# Reading a nanobody interface on thioredoxin

How can one binder satisfy acidic side chains, exposed nonpolar groups and open backbone, all within a small patch? That is the problem posed by this site on thioredoxin, a small redox protein. No measurements stand behind the structures or binding outcomes here; all are computed predictions.

Target sequence: MAIDKVSDQSFDQDVLKSGSPVVVDFWAEWCGPCRMVAPILDEVSEELGDKLKIVKLNVDENPETASKYGIMSIPTLLLFKDGKIASRQVGAAPKAKLVQWINTSI

Starting nanobody: DVQLVESGGGLVQPGGSLRLSCAASGFTSDDYALGWFRQAPGKEREFIGSIIWSDGTTFYAVSEKGRFTISRDNSKNTLYLQMNSLRPEDTAVYYCAARDRDSTRLWYYWGQGTLVTVSS

Predicted starting complex, target first:
Amino acid sequence: MAIDKVSDQSFDQDVLKSGSPVVVDFWAEWCGPCRMVAPILDEVSEELGDKLKIVKLNVDENPETASKYGIMSIPTLLLFKDGKIASRQVGAAPKAKLVQWINTSI
Amino acid sequence: DVQLVESGGGLVQPGGSLRLSCAASGFTSDDYALGWFRQAPGKEREFIGSIIWSDGTTFYAVSEKGRFTISRDNSKNTLYLQMNSLRPEDTAVYYCAARDRDSTRLWYYWGQGTLVTVSS
Repeated sequence: MAIDKVSDQSFDQDVLKSGSPVVVDFWAEWCGPCRMVAPILDEVSEELGDKLKIVKLNVDENPETASKYGIMSIPTLLLFKDGKIASRQVGAAPKAKLVQWINTSI
Repeated sequence: DVQLVESGGGLVQPGGSLRLSCAASGFTSDDYALGWFRQAPGKEREFIGSIIWSDGTTFYAVSEKGRFTISRDNSKNTLYLQMNSLRPEDTAVYYCAARDRDSTRLWYYWGQGTLVTVSS
């Protein structure tokens, strides 16, 4: 239902060592476009089900991971497969674009 | 015209301590974050720790295990990095960085860096 949170501390276990592809939503409370993407990601998660895991990381509370992966702006989505970045999507996008992006990357 | 100026770098022996300073100016509010990064020769720039300026909340890299402490002097708009028990692998250029918390851009402003060399 709700997209789970990850942190700098949990990232290795929850994202890099996940057995499924993981999309990470980099966001912050003040970020208007991030707030617009959130309900879209809920819909994507429901549509794609067991094909991937979607999680979110608050960049104000977790500055290390965003820096490590070169996140220069938010919202940014990173798709991880087998512990490595497979693709990234910078900026807000409509559901159809996000579903297409994920399907071509997993 | 945000400016960040680091100082305090230099040569120090293993096991020694050093305090770096970052003087910040040009912000129009306290709704920003300041942070410390470093870049060793041939390595990617890495996060050390940061502070949210409005409330003083600090964050440290997961790998950081208590040798480095971030503090501030709010009256001087100055961020500090206290480095203890220094090792040769701490040799790097240390950078102060900042981000506005009301922008979609992250770590946008950077200082020139200050070199720390840990060697016997």

Numbering runs sequentially along each chain and follows no antibody scheme. Every swap is in the binder, and each mutant is made from and compared with the incumbent, the best design so far.

## S103M

S103, in the CDR3 loop, only grazes target W30. Does S103M show enhanced affinity over the incumbent?

Prediction: No, diminished. Methionine also just grazes W30, while binder W107 loses its hydrogen bond to target S67. The extra bulk may shift the loop without adding useful contact.

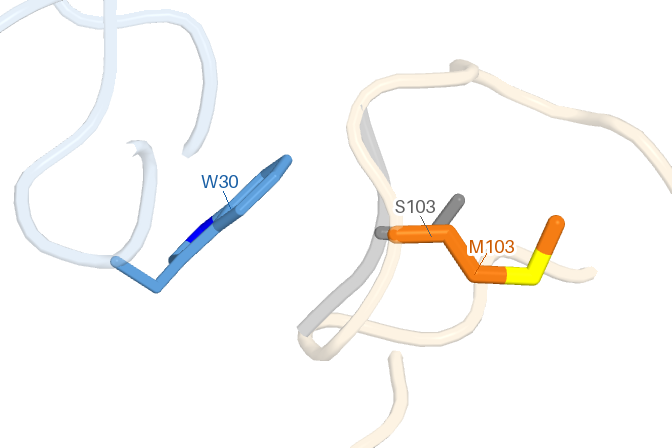
S103M beside target W30, with the old side chain gray, the new one orange and target residues blue. These views use one predicted model apiece and draw its polar contacts as dashes; a bond that most other predictions lack is treated as absent in the text.

## R99K

R99 in CDR3 forms a salt bridge with target D60. Does R99K undermine what the incumbent already does well?

Prediction: No, it keeps pace. Lysine retains the bridge and hydrogen-bonds to the backbone of target V59, so either cation seems to serve. The swap is not kept.

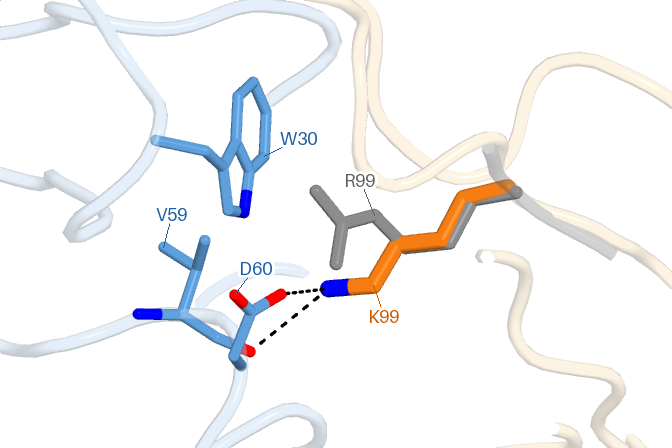
R99K with target W30, V59 and D60.

## R101E

R101 in CDR3 has a salt bridge to target D60 and a backbone hydrogen bond to target W30. Would R101E improve binding?

Prediction: No, a setback. The mutant cannot be placed reliably on the target. Glutamate probably turns attraction to D60 into repulsion.

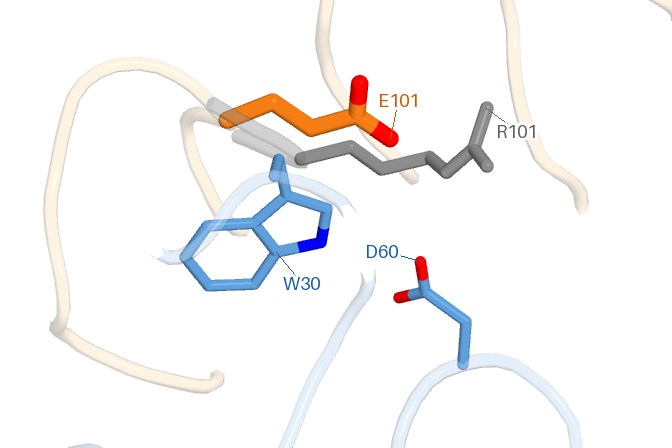
R101E with target W30 and D60.

## R105I + L106F

In CDR3, R105 brushes target M72 and S73. L106 nestles against target V59, I71, M72 and I74, and its backbone hydrogen-bonds to that of M72. Is R105I + L106F likely to gain or lose affinity?

Prediction: Likely to lose affinity. No dependable binding arrangement emerges. Replacing the well-surrounded leucine is the likelier cause, but this pair alone cannot establish that.

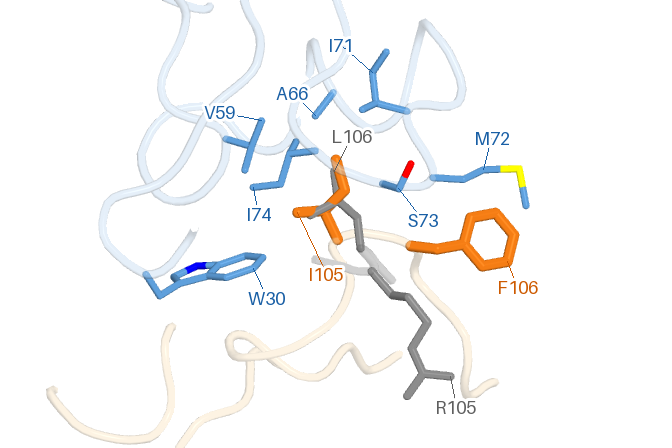
R105I + L106F with target V59, I71, M72, S73 and I74.

## L106F

Here L106, with its nonpolar contacts around target I71, changes while R105 stays. Is L106F a gain, a loss or neutral for binding?

Prediction: A large loss. Again the binder's placement is uncertain. A rigid ring probably fits poorly in the space leucine fills. This swap could account for the preceding loss, although why that pair suffers less is unexplained.

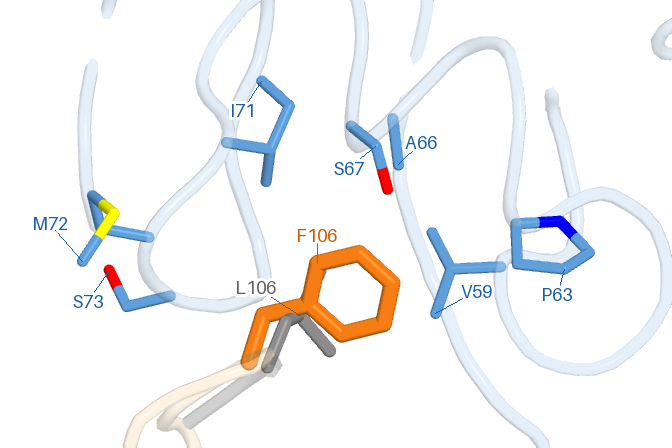
L106F with target V59, P63, A66, S67, I71, M72 and S73.

## I52Y

I52, in CDR2, makes only glancing contact with target D60. If the incumbent acquires I52Y, which way does binding move?

Prediction: Probably nowhere. Tyrosine rests against D60 and hydrogen-bonds to its side chain and backbone, but binder R101 loses its salt bridge there. The changes may cancel, and isoleucine stays.

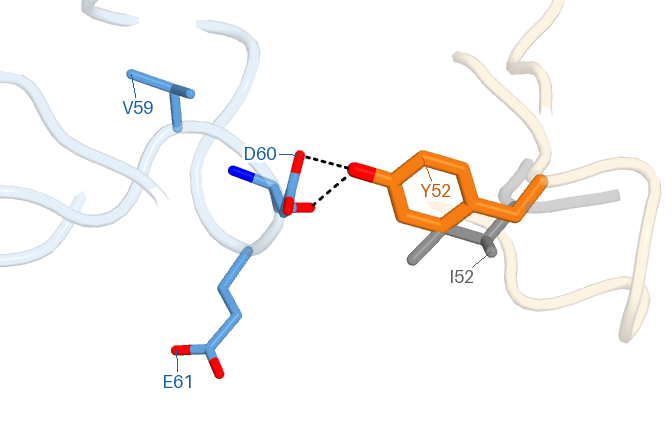
I52Y with target V59, D60 and E61.

## R101K

R101 links the binder to target W30 through a backbone hydrogen bond and to D60 through charge. Does R101K show enhanced affinity?

Prediction: No, diminished. Lysine makes neither bond and lies against W30, as binder R99 and L106 now do. Binder T104 loses its packing with target I74, and binder W107 its bond to target S67. Charge alone seems insufficient; arginine's reach and forked tip may matter.

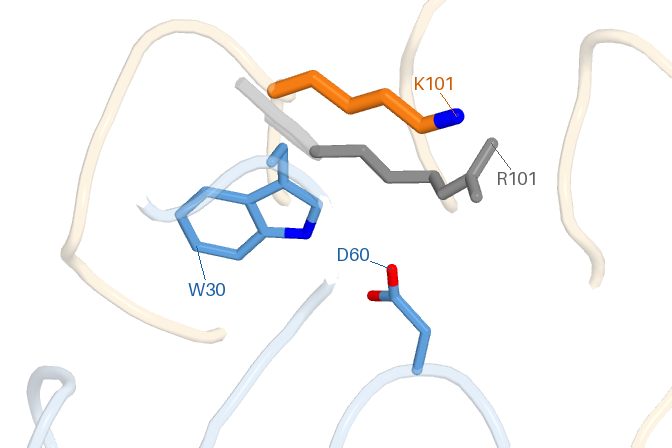
R101K with target W30 and D60.

## D102I

D102 in CDR3 scarcely meets target W30. Does D102I undermine the incumbent's binding?

Prediction: No, it keeps pace. Isoleucine is just as peripheral, though binder F59 gains contact with target D60, and binder L106 with target W30. The acid appears dispensable, but a nonpolar replacement offers no clear benefit and is not kept.

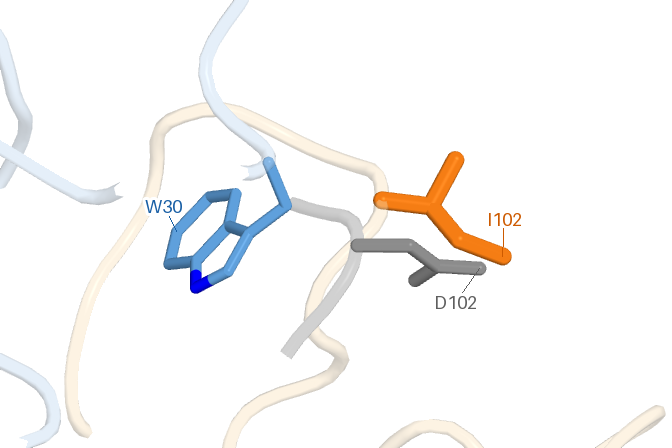
D102I with target W30.

## I52R

The incumbent is still the starting design, whose I52 just reaches target D60. Would I52R improve binding?

Prediction: Yes, an improvement. Arginine hydrogen-bonds to the D60 backbone and forms a salt bridge with target E61, although binder A61 loses contact with target E64. Since tyrosine's hydrogen bonds bring no net gain, matching the acidic patch's charge probably matters. I52R is carried forward.

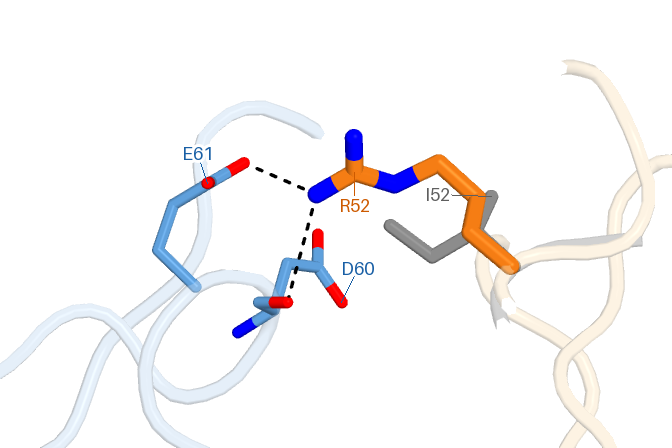
I52R with target D60 and E61.

## L34M

L34, in CDR1, has no lasting contact with the target. Is L34M likely to gain or lose affinity?

Prediction: Likely to lose affinity. Methionine makes no steady contact either, yet binder L106 loses its packing against target I74. The effect seems indirect, perhaps through altered support for CDR3.

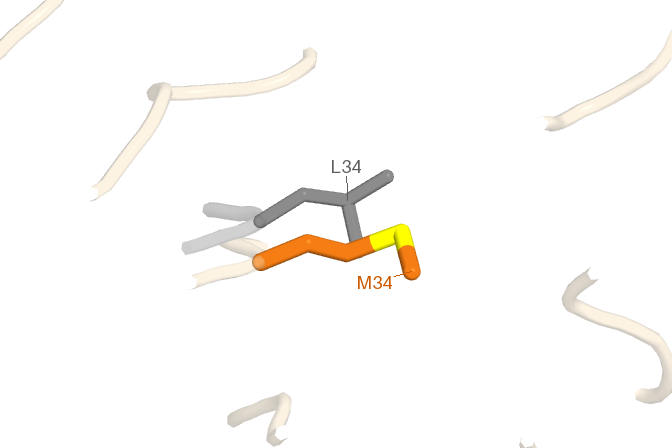
L34M, with no target residue near enough to draw.

## R105H + L106V

R105 skims target M72 and S73, while L106 sits among target V59, I71, M72 and I74. Is R105H + L106V a gain, a loss or neutral?

Prediction: A large loss. Histidine only brushes target W30, M72 and S73. Valine keeps the backbone bond to M72 but trades I74 for S73. Binder R52 loses its bonds to target D60 and E61, and binder R101 its backbone bond to W30. The shorter valine may reseat the binder, though neither swap is tested alone.

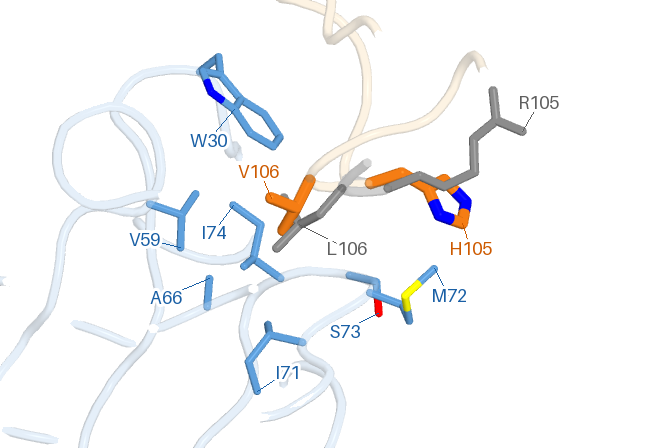
R105H + L106V with target W30, V59, I71, M72, S73 and I74.

## S103G

S103 lies at the fringe of target W30. If the incumbent acquires S103G, which way does binding move?

Prediction: It probably stays flat. Glycine lightly touches target W30 and C31, and binder T104 gains contact with target P33. Binder R101 exchanges its backbone bond to W30 for packing. The trade looks even, and the incumbent stands.

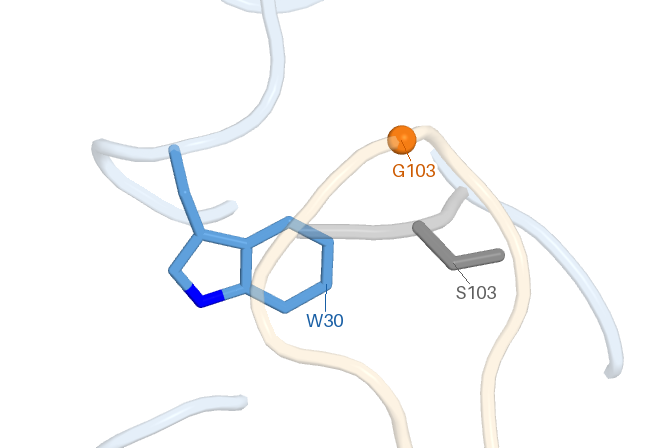
S103G with target W30.

## D102K + S103G

Both D102 and S103 make only faint contact with target W30. Does D102K + S103G show enhanced affinity over the incumbent?

Prediction: Yes, enhanced. Contacts change just as with S103G alone, and lysine merely grazes W30, so they do not explain the gain. The comparison points to lysine, alone or in cooperation with glycine. Because removing the acid with D102I is neutral, longer-range attraction to the acidic site is plausible. Both swaps are carried forward.

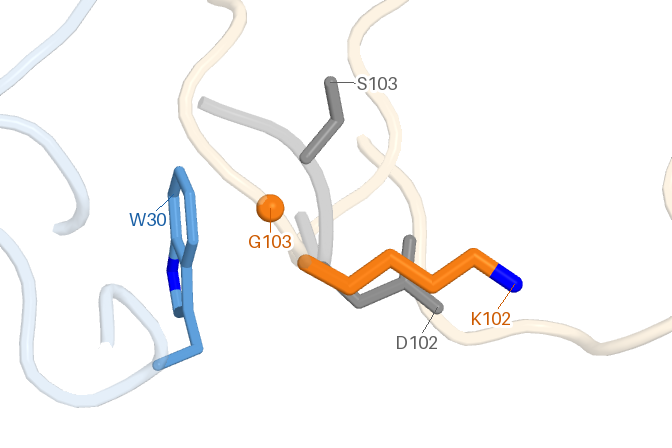
D102K + S103G with target W30.

## R101W

R101 now lies against target W30 and D60, with a salt bridge to the latter. Does R101W undermine what the incumbent does well?

Prediction: Yes, severely. Tryptophan contacts W30 but cannot form the bridge. Binder L106 gains contact with target V59, but binder R52 loses its bonds to target D60 and E61. As with glutamate and lysine, the result suggests that arginine's hold on D60 helps seat the binder.

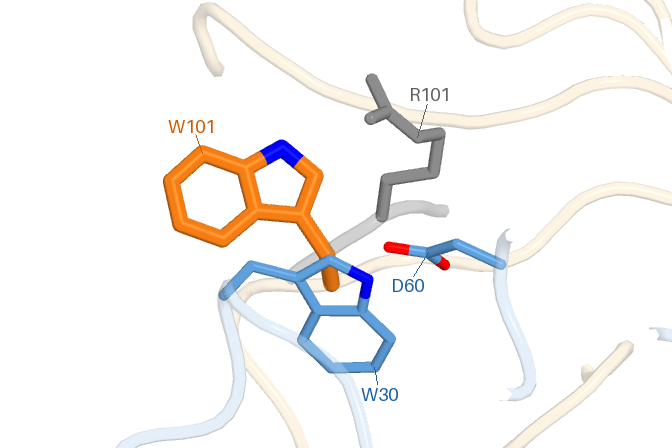
R101W with target W30 and D60.

## R99F

R99 now hydrogen-bonds to the backbone of target V59 and pairs with target D60. Would replacing the incumbent with the R99F mutant improve binding?

Prediction: Yes, an improvement. Phenylalanine gives up those bonds and settles against target W30. Binder L106 gains contact with target W30 and V59, and binder A61 with target E64. Binder R101 loses packing against D60 but keeps its bridge. With R52 and R101 already serving the acids, position 99 may be more useful covering nonpolar surface. R99F is carried forward.

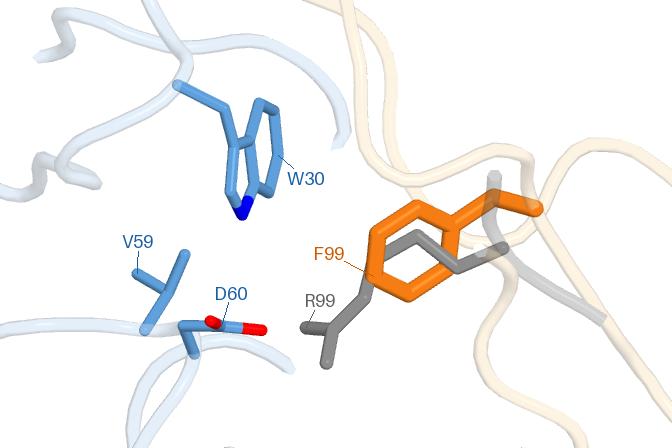
R99F with target W30, V59 and D60.

## R52I + G103S

R52 now forms salt bridges with target D60 and E61 and bonds to the D60 backbone, while G103 skirts target W30 and C31. Is R52I + G103S, which restores both starting residues, likely to gain or lose affinity?

Prediction: Likely to lose affinity. Isoleucine hardly reaches D60 and serine only brushes W30, though binder F59 gains contact with D60. Losing arginine's bonds is the likelier cause, given the earlier single swaps, but serine may contribute. The incumbent stands.

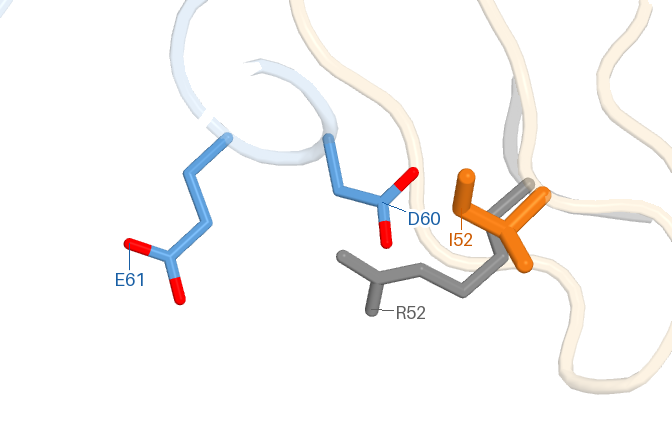
R52I with target D60 and E61.

## The resulting design

The best design carries I52R + R99F + D102K + S103G. It is predicted to bind far better than the start, and its interface is modelled with confidence.

Final sequence: DVQLVESGGGLVQPGGSLRLSCAASGFTSDDYALGWFRQAPGKEREFIGSIRWSDGTTFYAVSEKGRFTISRDNSKNTLYLQMNSLRPEDTAVYYCAAFDRKGTRLWYYWGQGTLVTVSS

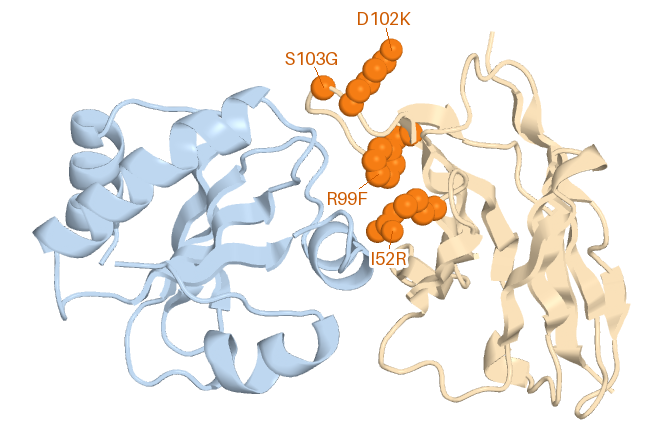
The final complex, with the target pale blue, the binder pale orange and the side chains that differ from the start as orange spheres.

## What this target wants from a binder

The predictions favor arginines at binder positions 52 and 101, facing target D60 and E61. With those in place, they favor phenylalanine at 99 against target W30. Leucine at 106 suits the nonpolar surface around target V59, I71, M72 and I74, while the backbones of binder T104 and L106 pair with target I74 and M72, respectively. At the loop's edge, lysine at 102 together with glycine at 103 is favored.

Binder F37, F47, F59, A61 and V62 supply further contact across target D8, Q9, E61, P63, E64 and S67, though no mutant tests them.

The predictions argue against replacing R101, even with lysine, against phenylalanine and possibly valine at 106, and against methionine at 103 or at the noncontacting position 34.